# Designing a nanobody against a Sporosarcina DUF1033 protein

Target, a DUF1033 family protein from unclassified Sporosarcina: MYEVVYMKADFEPWWMFEEWREYSVTSKTFTDSQSMQEHLQQLIEEMLPQFDYYEHRKGCFHAFWSDSEKHYCEGCEGDSQIYHGIIVLFNDRPNLS

Starting nanobody, numbered sequentially along its chain: QVQLQESGGGLVQPGGSLRLSCAASGSLLSSHYVGWYRQDPGKGRELVALITHRGYTFYAGSVKGRFTISRDNAKNTVYLEMSSLKPEDTAVYYCNAEKRLEGGGREDFWGQGTQVTVSS

Folding the sequences together gives this model.
Amino acid sequence: MYEVVYMKADFEPWWMFEEWREYSVTSKTFTDSQSMQEHLQQLIEEMLPQFDYYEHRKGCFHAFWSDSEKHYCEGCEGDSQIYHGIIVLFNDRPNLS
Amino acid sequence: QVQLQESGGGLVQPGGSLRLSCAASGSLLSSHYVGWYRQDPGKGRELVALITHRGYTFYAGSVKGRFTISRDNAKNTVYLEMSSLKPEDTAVYYCNAEKRLEGGGREDFWGQGTQVTVSS
């Protein structure tokens, strides 16, 4: 029903590009909203001190990053920013607020 | 500073095709996300399509399957191929280039826009 996905990619989680699941690292499922929200809040609280920046959108997309975590992008002739993302899904769709 | 110039707009019949171009100068687009937005008078700009620096693409549901975004870094240009055009696609189309800055910010640049009119 509810799924909280942790992902790591060189794009922000709110784009949900077709390939986005290939960047999923872990996920956890919940049958009720309260248990999901408690887990989400705990995960956010654990991640906030680990990264320099945080942005969230639409109640269901969370991005954490630091300037120091980048991968070189040969086609871009420069570094590509790495994002640690959380996506909250309800029945396989973004849990929009 | 990136300077963007759109071209390729015009008047076309329903079911027709157009190719929009967004040519950049002053800096390379190879490190930017590039998006096409469209705007009706008196409304905000709606994201139509986006391509990342790595080539991942996003399409609004209303254009998926009809529009294709692509980039040619050698020409410093991004394209929007529009097919099966409908009267609802009539708008000013804007090119946007954006990238993440050190310090957590984001910069973006806009072109002047090109008119697309779909009318019989």

All structures and binding effects here are computed predictions, with nothing measured in an experiment.

## The surface around target Trp15 and Phe17

Q: Round 1 makes Y33I/E98Q, in the binder's CDR1 and CDR3 loops. How does the design fare?

A: It comes out far behind in the prediction, so the starting design remains the baseline. Binder Tyr33 originally hydrogen-bonds to target Glu12 and rests against target Trp15, which binder Glu98 only grazes. The variant cannot be placed reliably on the target, and neither change can be blamed alone.

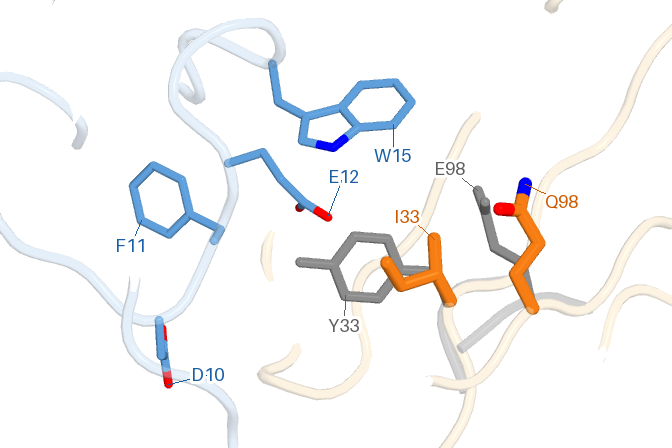
Y33I/E98Q laid onto the earlier design's pose, with old side chains gray, new ones orange, and target Asp10, Phe11, Glu12 and Trp15 blue. Here and below, any dashes link polar atoms that lie close in one sampled model; only those that persist from model to model count as bonds in the text.

Q: Round 2 makes L28S/S31A/T52S/F58N across CDR1 and CDR2. What follows?

A: The set is predicted to boost binding and becomes the baseline. Binder Phe58 lies against target Phe17; Asn58 keeps that contact, adds target Met16 and hydrogen-bonds to the backbone of target Trp15. Binder position 52 still meets Phe17, while positions 28 and 31 contribute little contact. Elsewhere, binder His53 gains a bond to the target Asp10 backbone, and binder Leu47 leaves Trp15. The asparagine's polar amide may explain the gain, but no change is isolated.

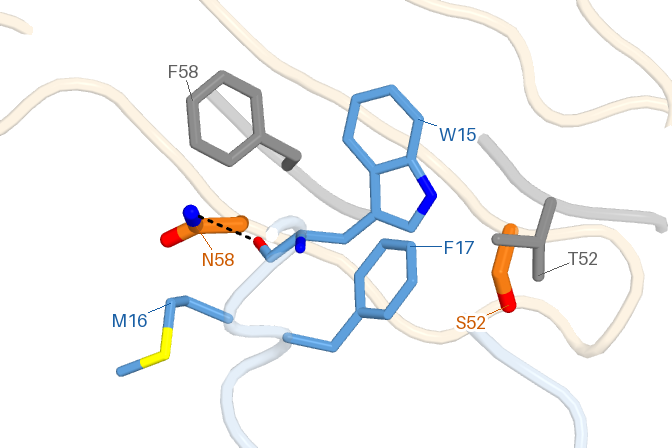
F58N and T52S beside target Trp15, Met16 and Phe17.

Q: What does T57V, in CDR2, do in round 3?

A: The prediction is essentially level, and the baseline stays. Threonine and valine both bond to target Glu18 backbone to backbone, which probably makes the side chain secondary. Binder His53 loses its bond to the target Asp10 backbone without evident cost.

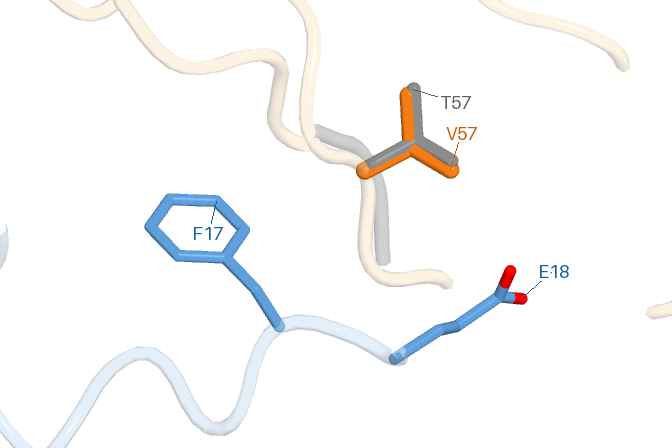
T57V beside target Phe17 and Glu18.

Q: Round 4 tries L50E in CDR2. What is the effect?

A: This change is expected to hurt and is dropped. Like binder Leu50, Glu50 sits against target Trp15 and Phe17, but burying a charge beside those rings is probably costly. Hydrogen bonds from binder Tyr33, His53 and Thr57 to target Glu12, Asp10 and Glu18, respectively, also disappear.

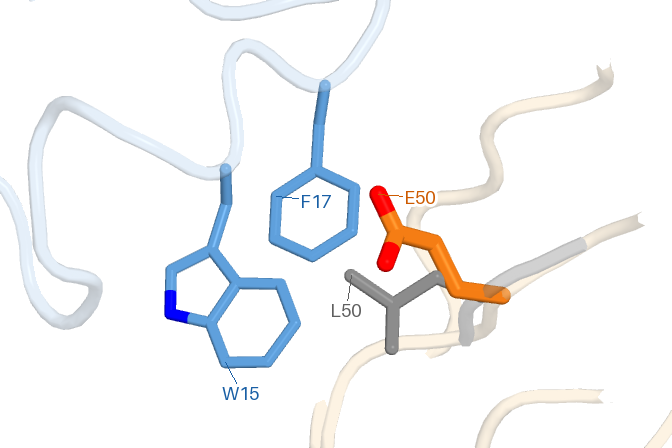
L50E with target Trp15 and Phe17.

Q: How does L50Y, at the same position, compare with the baseline in round 5?

A: It is predicted to diminish binding sharply, so Leu50 stays. The tyrosine still touches target Trp15 and Phe17. Binder Arg54 loses target Cys73, while binder Asn58 gains a bond to the target Met16 backbone. These contacts do not explain so large a drop, though the two replacements together suggest a space suited to a medium-sized, nonpolar side chain.

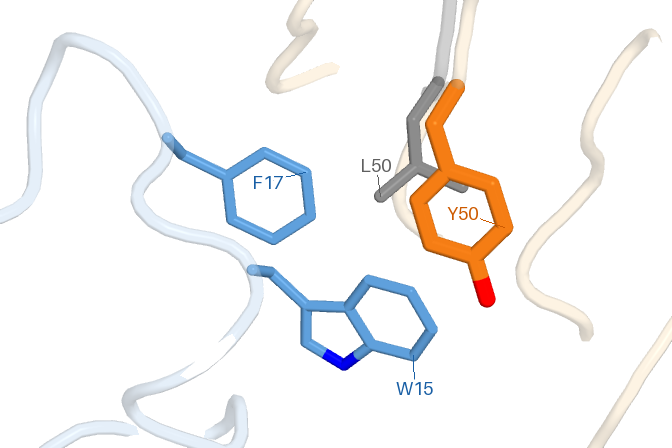
L50Y with target Trp15 and Phe17.

## The patches around target Trp65 and Asp10

Q: Round 6 moves to CDR3 with G104Q. What happens?

A: The variant falls behind in the prediction and is set aside. Binder Gly104 only brushes target Tyr53, Trp65 and Asp67. Glutamine settles against the first two and hydrogen-bonds to the backbone of target Tyr54. The added contacts do not account for the loss; perhaps the loop needs a shape that glycine adopts more easily.

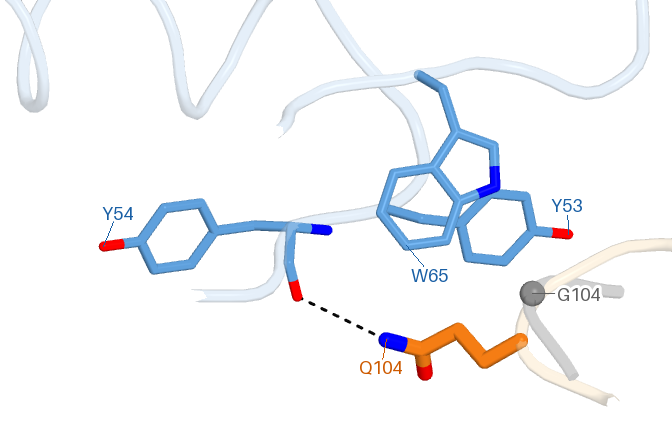
G104Q near target Tyr53, Tyr54 and Trp65.

Q: What comes of the CDR2 pair Y56R/T57F in round 7?

A: Predicted binding hardly moves, and the baseline holds. Binder Arg56 preserves the tyrosine's contacts with target Phe11, Phe17 and Tyr23, including the Tyr23 hydrogen bond, and trades target Glu19 for a salt bridge to target Asp10. Binder Phe57 keeps the backbone bond to target Glu18 and adds packing there. However, binder His53 loses its hold on Asp10 and binder Ser30 its bond to target Cys76, so gains and losses may cancel.

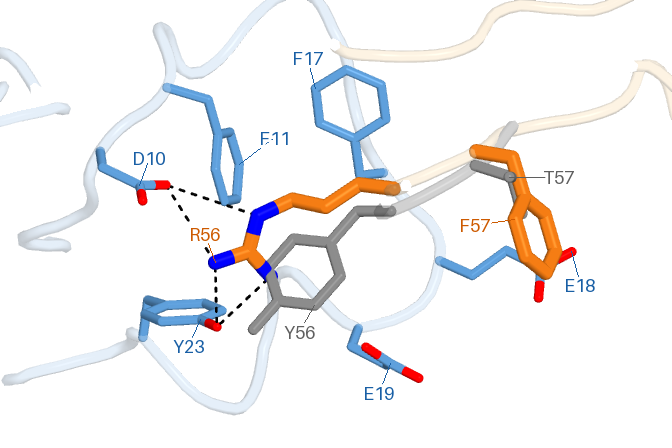
Y56R/T57F among target Asp10, Phe11, Phe17, Glu18, Glu19 and Tyr23.

Q: Round 8 spans all three loops with S30W/S52A/Y56R/R106L. How does it do?

A: Together these changes are expected to hurt, and none is kept. Binder Trp30 gives up serine's bond to the target Cys76 backbone and lies against target Glu77 and Gly78. Binder Ala52 still meets target Phe17, and Leu106 removes a positive charge near target Arg57. Binder Arg56 again pairs with target Asp10, while binder His53 and Arg54 lose packing there. The cost cannot be assigned to one change.

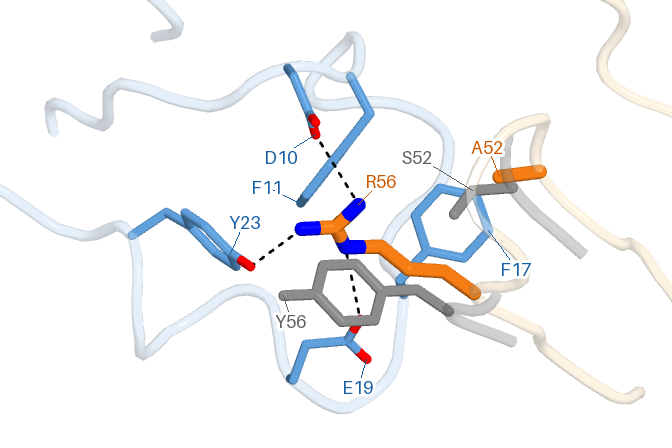
Y56R and S52A with target Asp10, Phe11, Phe17, Glu19 and Tyr23.

Q: Round 9 combines CDR2 and CDR3 changes in Y56R/R100Q. What is the result?

A: The pair is predicted to diminish binding and is discarded. Binder Arg100 forms salt bridges with target Glu12 and Glu55 and a hydrogen bond with target Tyr83; neutral Gln100 merely rests against target Trp65 and Tyr83. Binder Arg56 behaves much as in round 7, so losing Arg100 is the likelier cause, even though binder Arg106 takes up a bridge to Glu55.

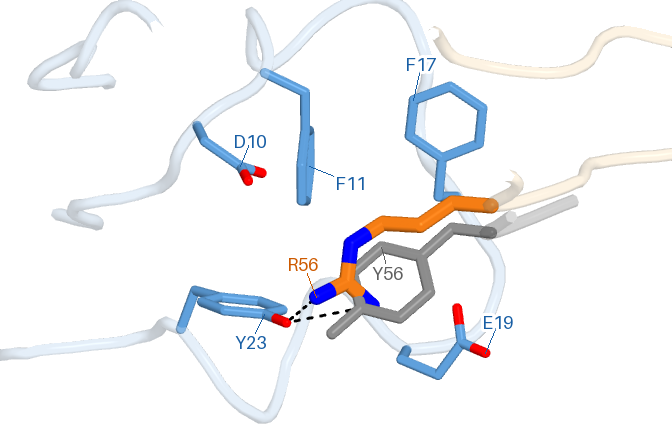
Y56R with target Asp10, Phe11, Phe17, Glu19 and Tyr23.

Q: Where does R54K, in CDR2, leave the design in round 10?

A: It is about even in the prediction, and Arg54 is retained. Lysine keeps the salt bridge to target Asp10, exchanging contact with target Cys73 for a hydrogen bond to target Tyr23. Either positive side chain appears to suit this acidic spot.

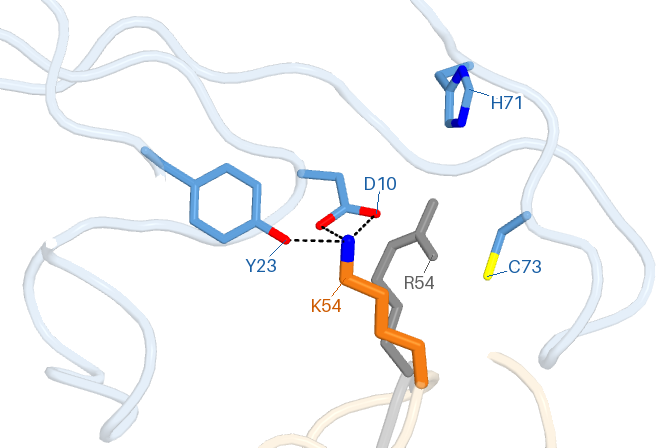
R54K near target Asp10, Tyr23, His71 and Cys73.

## CDR3 and its surroundings

Q: Round 11 tries A31V/R106W, in CDR1 and CDR3. How does it compare?

A: No clear effect on binding is expected, so the baseline stands. Binder position 31 still only skims target Cys76. Binder Trp106 removes the like-charge pairing with target Arg57 and lies against target Glu12 and Trp15, but binder Glu98 loses its own Trp15 contact. One contact may simply replace another.

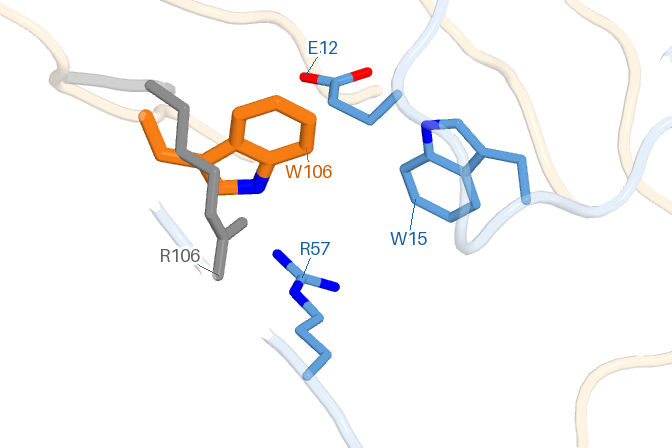
R106W beside target Glu12, Trp15 and Arg57.

Q: What does E102P/D108E, within CDR3, do in round 12?

A: It comes out ahead in the prediction and is carried forward as the baseline. Binder Glu102 bridges to target Lys70 but also sits near the negative target Asp67. Proline drops both charge interactions and scarcely reaches Asp67, while binder position 108 has no stable target contact before or after. Binder Glu98 gains a salt bridge to target Arg57 and Asn58 a bond to the target Met16 backbone, although Ser30 loses its bond to target Cys76. Reduced repulsion or a stiffer loop could be responsible, but the two changes are not tested apart.

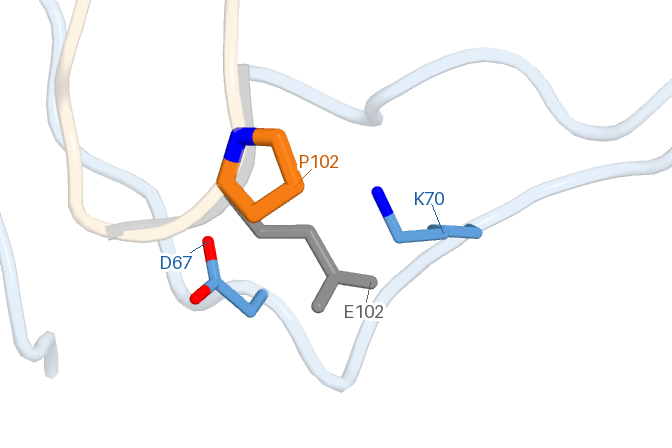
E102P near target Asp67 and Lys70.

Q: Round 13 makes S52T/N58F/E98A/G103R across CDR2 and CDR3. What follows?

A: A large loss of binding is predicted, and the baseline is unchanged. The variant has no dependable modelled position, so only the old contacts offer clues. Binder positions 52 and 58, both against target Phe17, revert to their starting residues, removing the amide that suits the nearby target backbone. Ala98 cannot bridge to target Arg57, and Arg103 replaces a glycine whose backbone bonds to target Asp67. Any of these could contribute.

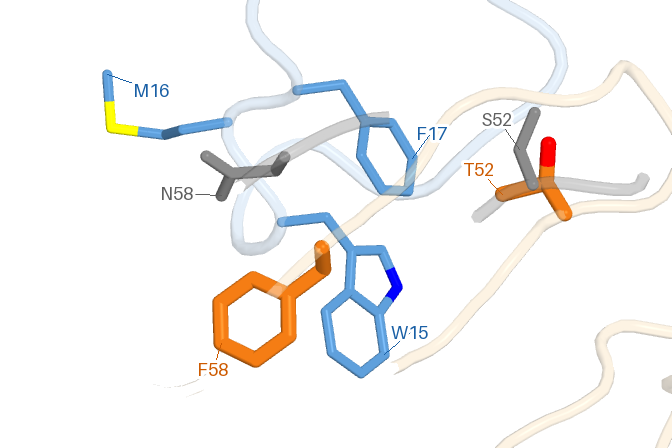
N58F and S52T with target Trp15, Met16 and Phe17.

## CDR1 and the target's acidic residues

Q: What is the effect of S30R, in CDR1, in round 14?

A: The prediction barely shifts, and the change is not adopted. In this baseline, binder Ser30 only grazes target Cys76. Arginine reaches target Glu77 to form a salt bridge, which may be too exposed to water to add much.

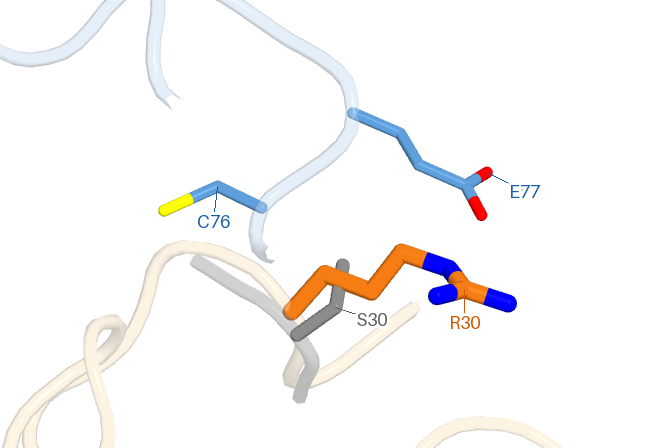
S30R beside target Cys76 and Glu77.

Q: Round 15 tries the opposite charge with S30D. How does that fare?

A: It is expected neither to help nor to hurt, so Ser30 remains. The faint touch on target Cys76 gives way to no lasting contact. Similar outcomes for opposite charges suggest that this position sits on a tolerant edge of the interface.

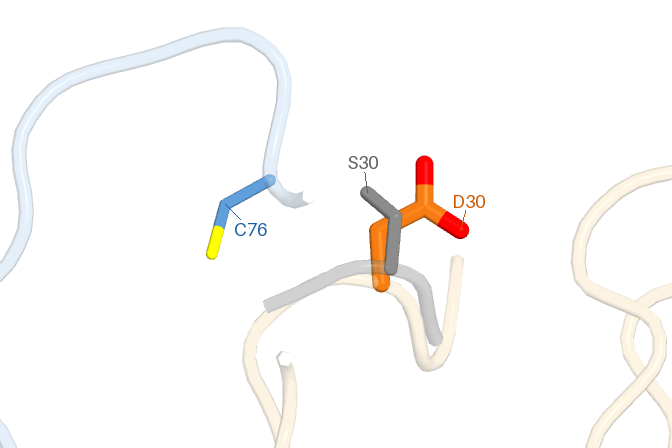
S30D beside target Cys76.

Q: Round 16 makes Y33I on its own. What happens?

A: The change is predicted to boost binding and joins the baseline. Binder Ile33 keeps the packing against target Trp15 and Phe17 while giving up tyrosine's contacts with target Phe11 and Glu12, hydrogen bond included. Binder Ser30 regains its bond to target Cys76, and binder His53 adds one to target Asp10. A smaller nonpolar side chain may let the neighboring loops settle better. This casts suspicion on E98Q in round 1, although the baseline also differs between the two rounds.

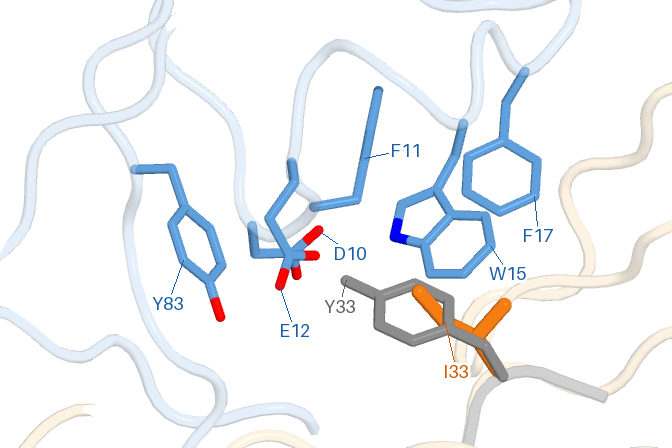
Y33I among target Asp10, Phe11, Glu12, Trp15, Phe17 and Tyr83.

Q: Round 17 tries R54K/R100Y, in CDR2 and CDR3. What is the result?

A: The pair comes out behind in the prediction and is not kept. Binder Lys54 maintains the bridge to target Asp10. Binder Tyr100 hydrogen-bonds to target Trp65 and Asp67 but forfeits arginine's bridges to target Glu12 and Glu55, which binder Arg106 takes over. Since R54K alone is neutral on an earlier baseline, position 100 is the probable cause. As in round 9, a charge supplied from elsewhere seems an incomplete substitute.

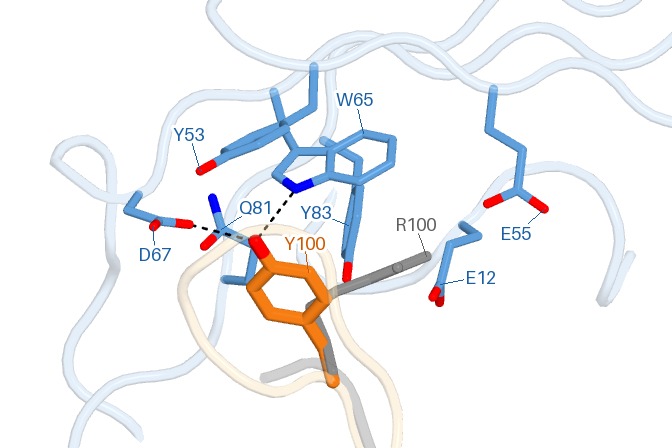
R100Y among target Glu12, Tyr53, Glu55, Trp65, Asp67, Gln81 and Tyr83.

## The whole interface

The best design is the baseline from round 16, carrying L28S/S31A/Y33I/T52S/F58N/E102P/D108E. It comes out far ahead of the start in the prediction, with a confidently modelled interface.

Its sequence: QVQLQESGGGLVQPGGSLRLSCAASGSSLSAHIVGWYRQDPGKGRELVALISHRGYTNYAGSVKGRFTISRDNAKNTVYLEMSSLKPEDTAVYYCNAEKRLPGGGREEFWGQGTQVTVSS

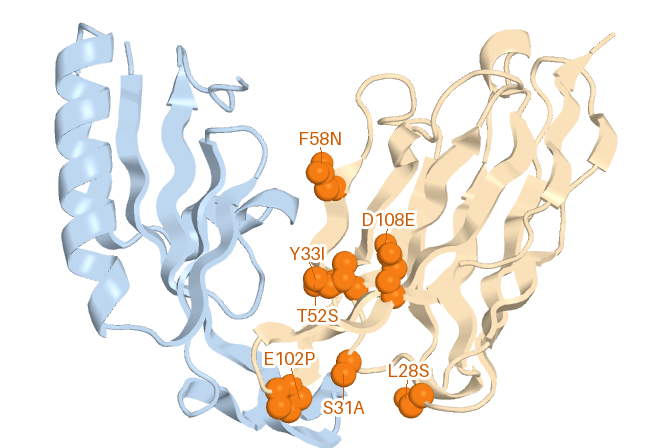
The whole final complex, with the target pale blue, the binder pale orange and side chains that differ from the start as orange spheres.

Against target Trp15 and Phe17, the predictions favor medium-sized nonpolar side chains: isoleucine at binder position 33 and leucine at 50. Beside them they favor Ser52 and Asn58, introduced as part of one set, with the asparagine bonding to the target backbone. Binder Tyr56 covers target Phe11, Phe17 and Tyr23, while binder position 57 acts mainly through its backbone.

At the target's acidic residues, the predictions favor binder His53 and a positive side chain at 54 facing Asp10, and binder Arg100 facing Glu12 and Glu55. In the rest of CDR3 they favor Gly104 and, together with Glu108, Pro102. Binder Glu98 is prudent to keep, since both variants that replace it fall far behind, though each carries other changes.

The changes to avoid, by these predictions, are glutamate or tyrosine at binder position 50, glutamine at 104 and, most likely, a neutral residue at 100. Extra contacts alone are a poor guide: a new salt bridge at binder position 30 brings no expected benefit, whereas a smaller side chain at 33 does.